Designing a minibinder against a cyanobacterial restriction endonuclease domain

The target is a putative restriction endonuclease domain-containing protein from Cyanophyceae.

Target sequence: MIAIKDKLITDTWVTATWDEFIQISEDPAYQKARCYYYNGQMRIETMAVGPDHANDNGIIYLVVNLFCTFKGIPHRGLVNCSYRKTGVRESQPDLSYYLRERVQSAPTGSSVVDIDQISPPNLAIEIADTT

Starting binder sequence: MSDEELEALLARIAELAPGAVVEPVPGLDRSLYEAALRIRPAGVSPSDESRQQVLVLGFVDGELQARVVRAENFTPADVRRR

The predicted pose of the binder on its target:
């Protein structure tokens, strides 16, 4: 019997069950990977980000934070935070924001955020690579 | 309060921390968005859309929405809808 780990293709969407996704995403070999699950498919991103993506990410974070500040919108921004709805989906948006009243619900800790227990962010932003 | 003041601050930041250029997207109907900005690494030509992002900020039913698309894929529809 060949385990899903032995057949895994990273950095692209592949068909998987939730249990197979959990086996991969919680495996120490993929501890630093960005893990996505949606609608019977998973994507395990292992490629390092380059300086253009890192710079875009930082500037967009700065701009959105300044915008919220100027508009008087209470905000808590998170970079590369992972969100899980158990059995259903998982993602790690480049940027996410808790806004207004949800700021008080913003998560702390070192684990994937369980959105069945903690409010999801108001806003999530994915930033595509430009190269 | 003033979208102009925000734009001036962004321009000042770009001038002092020149790792990136941030500038308004020209030619859009401002009634449709709060901010629409092109972002590119310093030294990248404005015509090289494959290396630029467009950030659109707006409110839908009082909720802040933010959308980032690669400039080469940006269309006016990205301002009105997602």
């Amino acid at each position: 019997m060949i385990a899903i780990k032995d057949k895994l293709i990273t950095d692209t969407w592949v068909t998987a069950t939730w249990d197979e996704f959990i086996q991969i995403s919680e495996d120490p070999a993929y501890q630093k990977a960005r893990c996505y699950y949606y609608n019977g498919q998973m994507r395990i991103e292992t490629m390092a980000v380059g300086p253009d993506h890192a710079n875009d990410n930082g500037i967009i974070y700065l701009v959105v934070n300044l915008f919220c500040t100027f508009k008087g919108i209470p905000h808590r921004g998170l970079v590369n935070c992972s969100y899980r709805k158990t059995g259903v989906r998982e993602s790690q948006p480049d940027l996410s924001y808790y806004l207004r009243e949800r700021v008080q619900s913003a998560p702390t800790g070192s684990s994937v955020v369980d959105i069945d227990q903690i409010s999801p962010p108001n806003l999530a932003i994915e930033i595509a690579d430009t190269t | 309060m003033s979208d102009e003041e925000l734009e001036a601050l962004l321009a000042r930041i770009a001038e002092l921390a020149p790792g990136a250029v941030v500038e308004p997207v020209p030619g859009l109907d401002r009634s449709l968005y709060e901010a629409a900005l092109r972002i590119r690494p310093a030294g990248v030509s404005p015509s090289d859309e494959s290396r630029q992002q467009v950030l659109v900020l707006g409110f839908v039913d009082g909720e802040l929405q933010a959308r980032v698309v690669r400039a080469e894929n940006f269309t006016p529809a990205d301002v009105r809808r997602r």

All structures and binding changes here are computed predictions, and none has been checked by experiment.

Trial 1. Q: Binder L64, on strand 4, packs against target F67, L99 and L123. What does L64Y do? A: The variant is inferior by the score. Tyrosine touches target F67 and I73 but loses L99 and L123, while binder F59 loses its hold on F67 and I73. The ring probably displaces a neighbor while giving up leucine's own contacts.

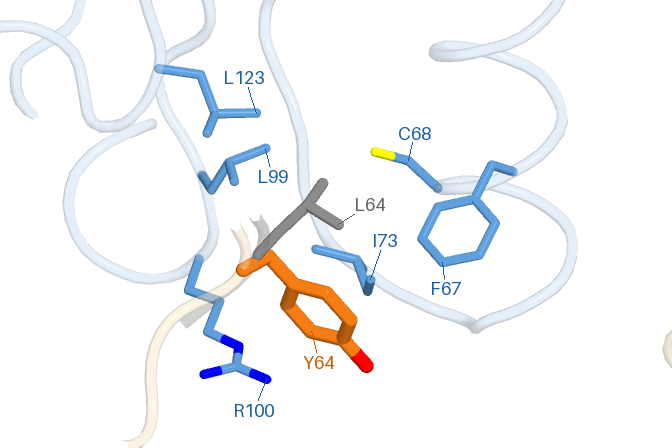
L64Y near target F67, I73, L99 and L123, with the old side chain gray, the new one orange and target residues blue. Here and below, any dashes link polar atoms that lie close in one sampled model; the description keeps to bonds found in a majority of the models.

Trial 2. Q: Binder P41, on strand 2, only grazes target D52 and N55. How does P41R fare? A: It is superior by the score and becomes the running best. Arginine lies against target D52 and N55, forms salt bridges with D52 and D56, and hydrogen-bonds to T130. Binder R51 gives up its own bridge to D52, but a long, positive side chain at 41 seems well suited to this acidic patch.

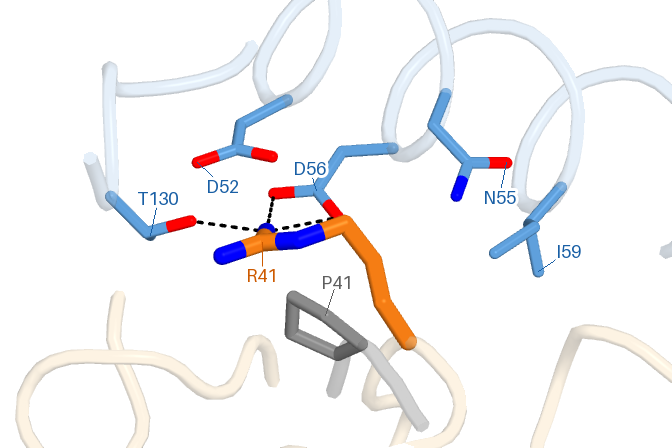
P41R with target D52, N55, D56 and T130.

Trial 3. Q: Binder A20, on strand 1, rests against target I59. What happens with A20E? A: By the score, the result is far inferior to the running best. The prediction cannot place the binder with confidence, so there are no contacts to explain why.

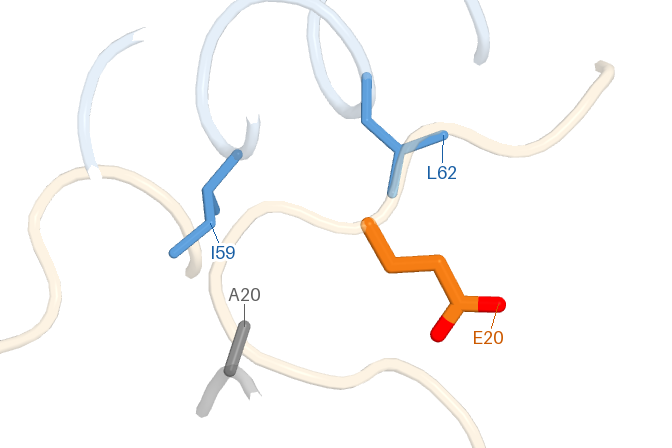
A20E laid onto the earlier design's pose, beside target I59 and L62.

Trial 4. Q: Binder L64 still meets target F67, L99 and L123. What about its isomer, in L64I? A: This one is inferior by the score. Isoleucine keeps target F67 and L99 but, like tyrosine, misses L123. Leucine's shape appears to matter here as well as its hydrophobicity.

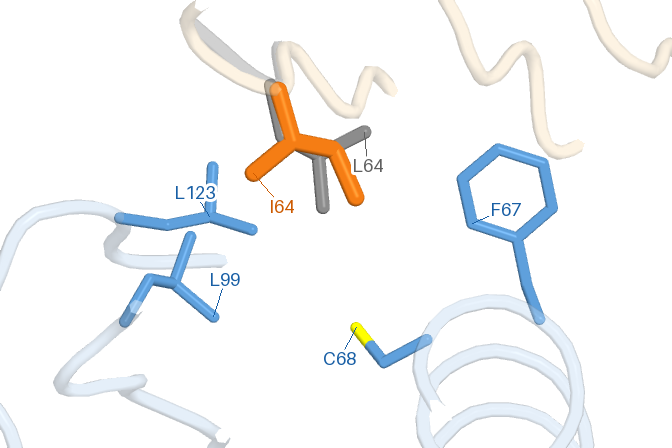
L64I among target F67, L99 and L123.

Trial 5. Q: Binder E5 and A8, on helix 1, have no steady partners, while R70, on strand 4, touches target A128 and T130. What comes of E5T, A8I and R70L together? A: The score is about level, and the running best stays. I8 reaches target F70, L70 keeps the arginine's packing, and T5 makes no lasting contact. Binder R41 and Q53 lose their contacts with target T130, so gains and losses may cancel.

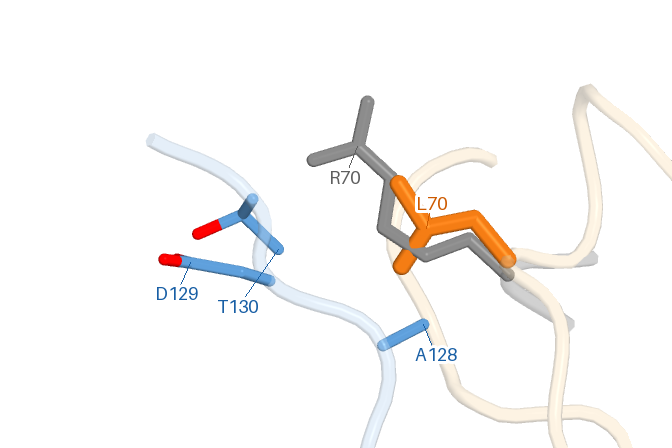
R70L next to target A128, D129 and T130.

Trial 6. Q: Binder loop residue G62 brushes target R100, L64 meets F67, L99 and L123, and V68 sits on I60 and I125. How do G62A, L64Y and V68Y play out? A: The trio is far inferior by the score, with no reliable binding pose. L64Y was already costly alone, and a second large ring may crowd strand 4 further, though the mutations cannot be separated here.

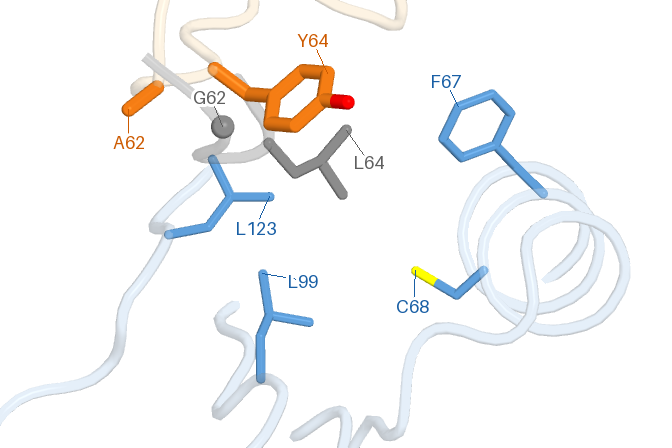
L64Y and G62A laid onto the earlier design's pose, near target F67, L99 and L123.

Trial 7. Q: Binder I39, on strand 2, contacts target I59, G62 skims R100, and A66, on strand 4, lies against L123 and I125. What follows from I39T, G62F and A66R? A: The score marks this variant as far inferior, and its position on the target is uncertain. A charged arginine facing two hydrophobic residues is one plausible cause, but the polar threonine or the loss of a flexible glycine could also contribute.

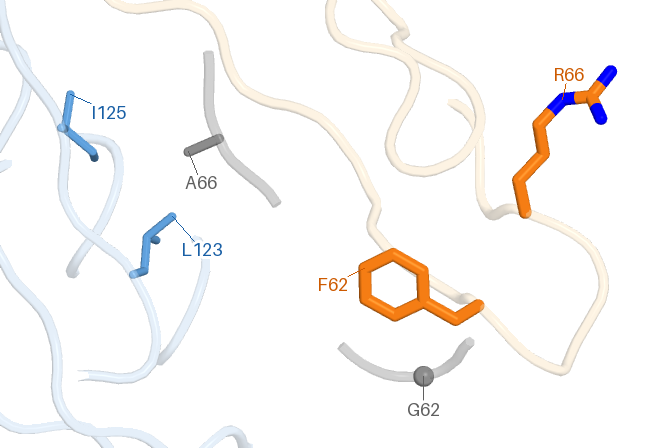
G62F and A66R laid onto the earlier design's pose, with target L123 and I125.

Trial 8. Q: Binder Q52, on strand 3, makes only glancing contact with target T130. What is the effect of Q52P? A: It is far inferior by the score, and no trustworthy complex emerges. Proline restricts the backbone and lacks an amide hydrogen, so it may distort the strand that presents binder Q53 and L55 to the target.

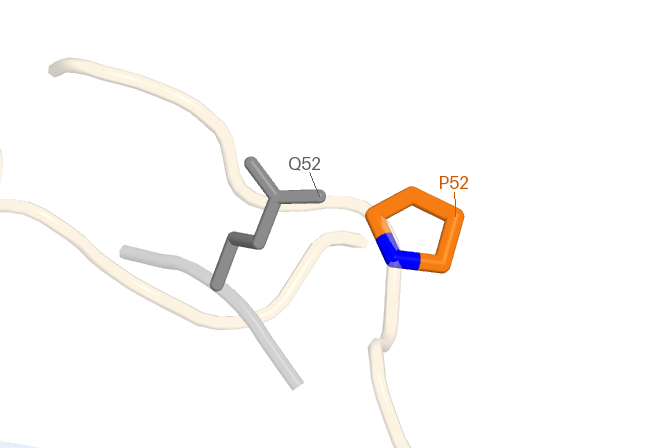
Q52P laid onto the earlier design's pose, with no target residue close enough to draw.

Trial 9. Q: Binder loop residue R51 now just brushes target T130. What does reversing its charge with R51E do? A: The score hardly moves, so R51 stays. Glutamate hydrogen-bonds to target T130 and T131, but it also sits near the like-charged D52, and binder Q53 and R70 stop packing on T130. These effects probably offset each other.

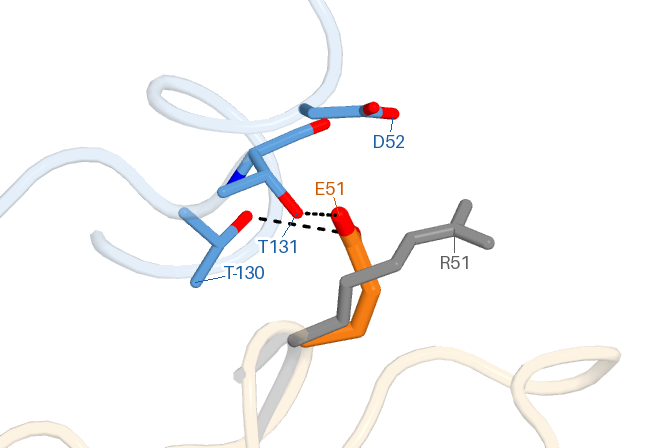
R51E with target D52, T130 and T131.

Trial 10. Q: Binder R41 bridges target D52 and D56, Q53 hydrogen-bonds to D56 and the A128 backbone, and E63, on strand 4, grazes N122. Where do R41S, Q53R and E63D leave the design? A: They leave it inferior by the score. S41 makes only a hydrogen bond to target D52, and D63 has no steady partner. R53 bridges target D56 and binder R51 regains D52, but this apparently falls short of replacing R41.

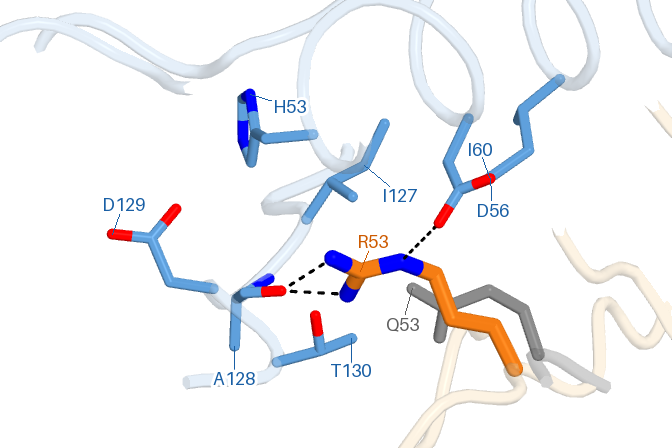
Q53R near target D56, I127 and A128.

Trial 11. Q: Binder E5 and loop residue A17 lack steady contacts, while A66 faces target L123 and I125. How do E5F, A17P and A66L perform? A: By the score, they are far inferior. F5 gains target F67, F70 and K71, P17 remains unengaged, and L66 trades L123 for V64 while keeping I125. Leucine may be too bulky there, or proline may strain its loop; the contacts do not settle it.

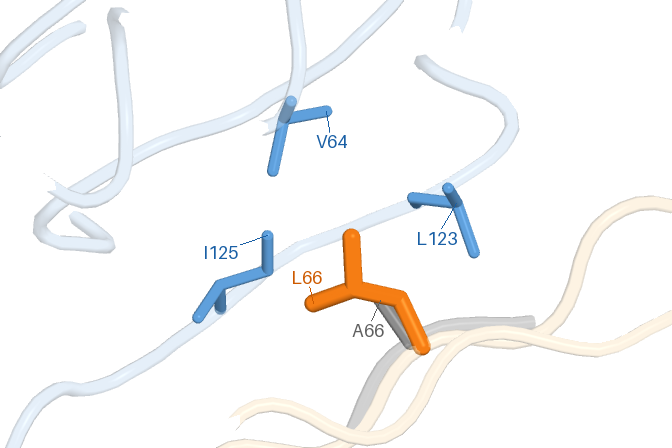
A66L among target V64, L123 and I125.

Trial 12. Q: Binder E5 has no lasting contact with the target. What does E5A do alone? A: The two designs are about even by the score, and E5 is kept. Alanine finds no partner either, although binder D3 now bridges target K71 and binder L6 touches target F70. Position 5 seems to contribute little in this design.

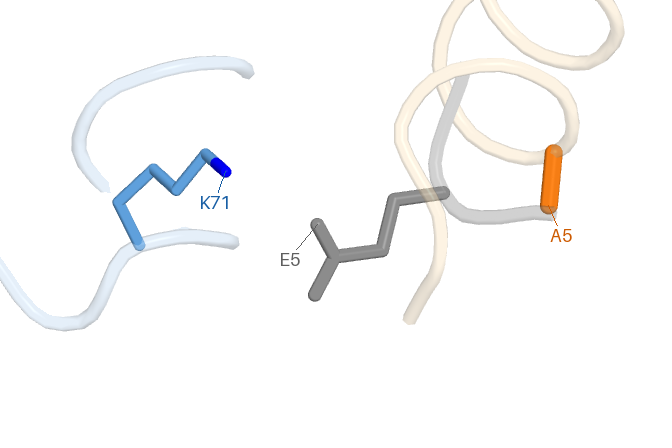
E5A near target K71.

Trial 13. Q: Binder L9, on helix 1, packs against target L66 and F70. How does L9V compare? A: Valine is inferior by the score. It loses target F70 and hardly reaches L66. The likely problem is that it is too short to span the gap between the helices, and it also favors helix formation less than leucine does.

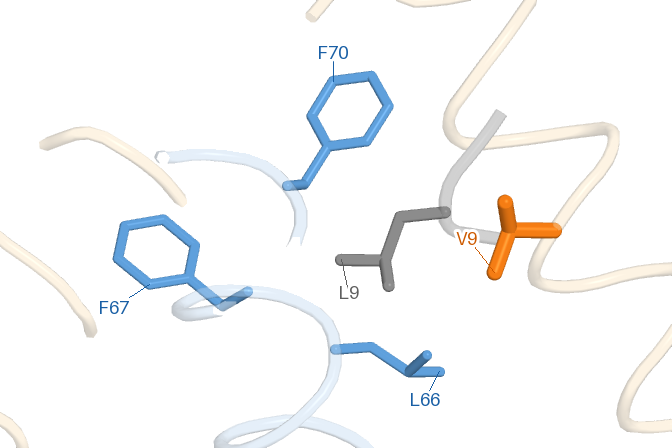
L9V facing target L66, F67 and F70.

Trial 14. Q: Binder loop residues S2 and L32 have no steady contacts, and A20 rests on target I59. What results from S2T, A20E and L32D? A: The combination is superior by the score, and all three mutations enter the running best. E20 keeps target I59 and adds a hydrogen bond to N55. Binder A8, R12 and L16 gain contacts with target F70, L66 and L62, respectively, suggesting a better-seated helix 1. Yet A20E alone was far inferior, and neither T2 nor D32 steadily touches the target. The contacts do not explain that reversal, and no single mutation can take the credit.

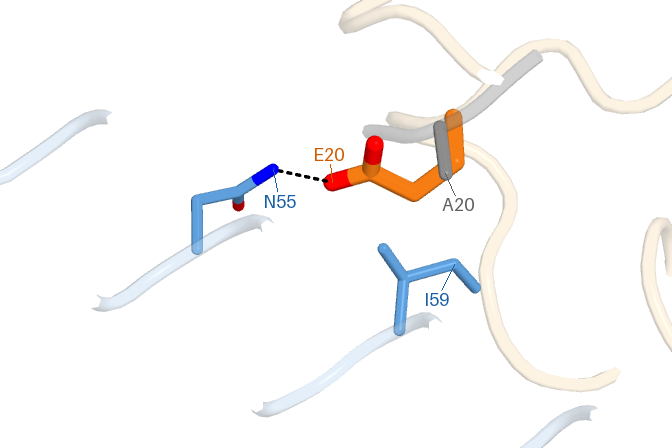
A20E with target N55 and I59.

Trial 15. Q: In the running best, binder L16 covers target L62 and L66, R51 bridges D52, and R70 touches A128 and hydrogen-bonds to the D129 backbone. What do L16T, R51S and R70D do? A: The score rates them far inferior. T16 loses its packing, S51 and D70 only skim the target, and binder A8 and R12 lose their contacts too. Earlier variants tolerated changes at 51 and 70, which points toward a loosened helix 1, though aspartate near target D129 could also hurt.

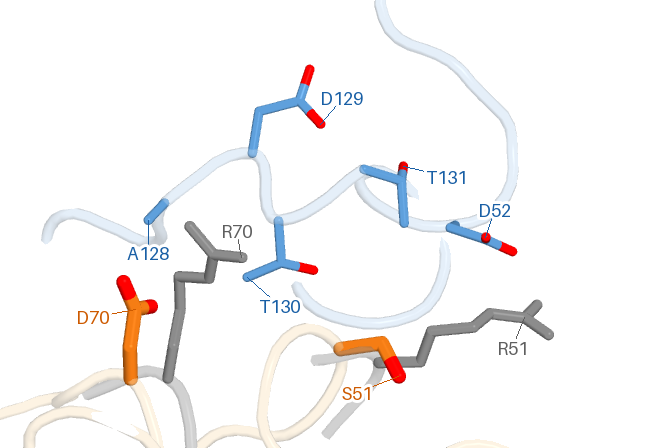
R70D and R51S near target D52, A128, D129 and T130.

Trial 16. Q: Binder E34, on strand 2, lies against target F67 and forms a salt bridge with K71. What does E34I bring? A: The variant is far inferior by the score and has no convincing pose. Isoleucine cannot pair with a lysine's charge, so losing that bridge is a likely contributor.

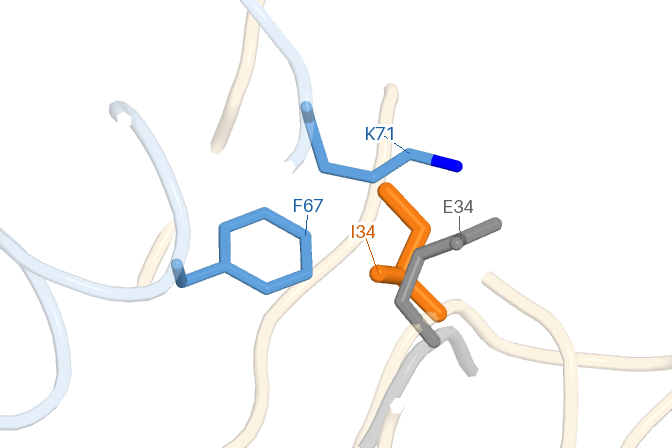
E34I beside target F67 and K71.

Trial 17. Q: Binder Q53, on strand 3, hydrogen-bonds to target D56 and the A128 backbone and touches T130. How does Q53R fare by itself? A: The score is essentially unchanged, and Q53 stays. Arginine bridges target D56 and keeps the backbone bond, but loses T130, while binder R70 slips off target A128. This even trade suggests that Q53R was not the main problem in trial 10.

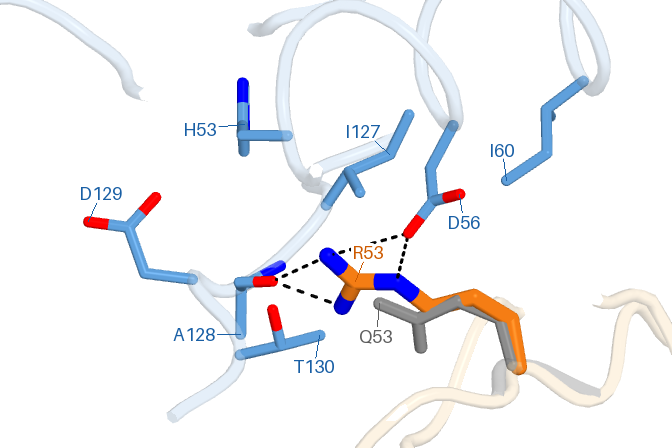
Q53R with target D56, A128 and T130.

Trial 18. Q: Binder I13, on helix 1, meets target V63, E34 contacts F67 and K71, and L57, on strand 3, touches F67. What is the outcome of I13V, E34D and L57F? A: This set is inferior by the score. D34 and F57 both touch target F67, but the K71 bridge is gone, and V13 only grazes I59, V63 and L66. The two shortened side chains probably lack reach, though neither is tested alone.

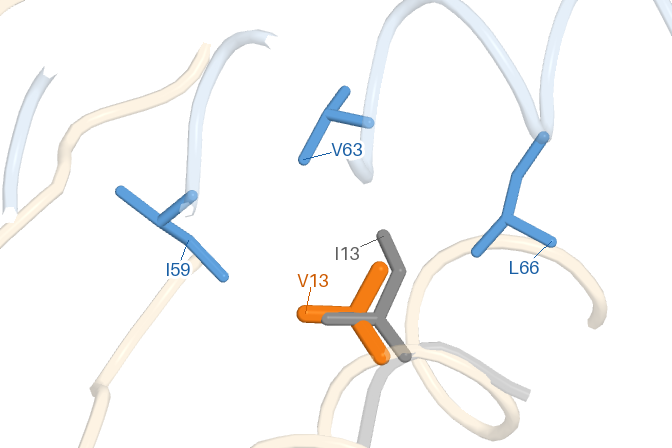
I13V near target I59, V63 and L66.

The overall best is the design from trial 14, carrying S2T, A20E, L32D and P41R. It is far superior to the start by the score, and its interface is predicted with confidence.

Final binder sequence: MTDEELEALLARIAELAPGEVVEPVPGLDRSDYEAALRIRRAGVSPSDESRQQVLVLGFVDGELQARVVRAENFTPADVRRR

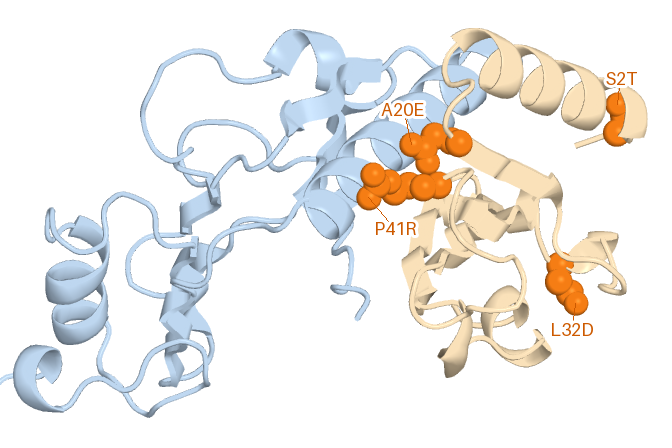
The final complex, with the target pale blue, the binder pale orange and side chains that differ from the start as orange spheres.

So what does this target want from a binder? The predictions favor hydrophobic side chains that fit closely along the target helix running through I59, L62, V63, L66, F67 and F70. Binder L9, I13 and L16 cover it from helix 1, and I39, L55, L57 and F59 from the strands. On strand 4, binder L64, A66 and V68 extend that surface to target L99, L123 and I125. Leucine is preferred at 64, and small residues look safest at 66 and 68, although larger ones were tried only in combinations.

Around this core, the predictions favor long polar side chains: arginine at binder 41 for the acidic patch around target D52, glutamate at 34 for target K71, and glutamine or arginine at 53 for target D56 and the A128 backbone. Glutamate at binder 20 reaches target N55, but is favored only alongside S2T and L32D. Binder positions 5 and 51 appear more forgiving.

The changes to avoid, by these predictions, are shortening helix 1's hydrophobic side chains, adding bulk where strand 4 meets the target core, removing the charge pairs at binder 34 and 41, and placing proline at binder 52.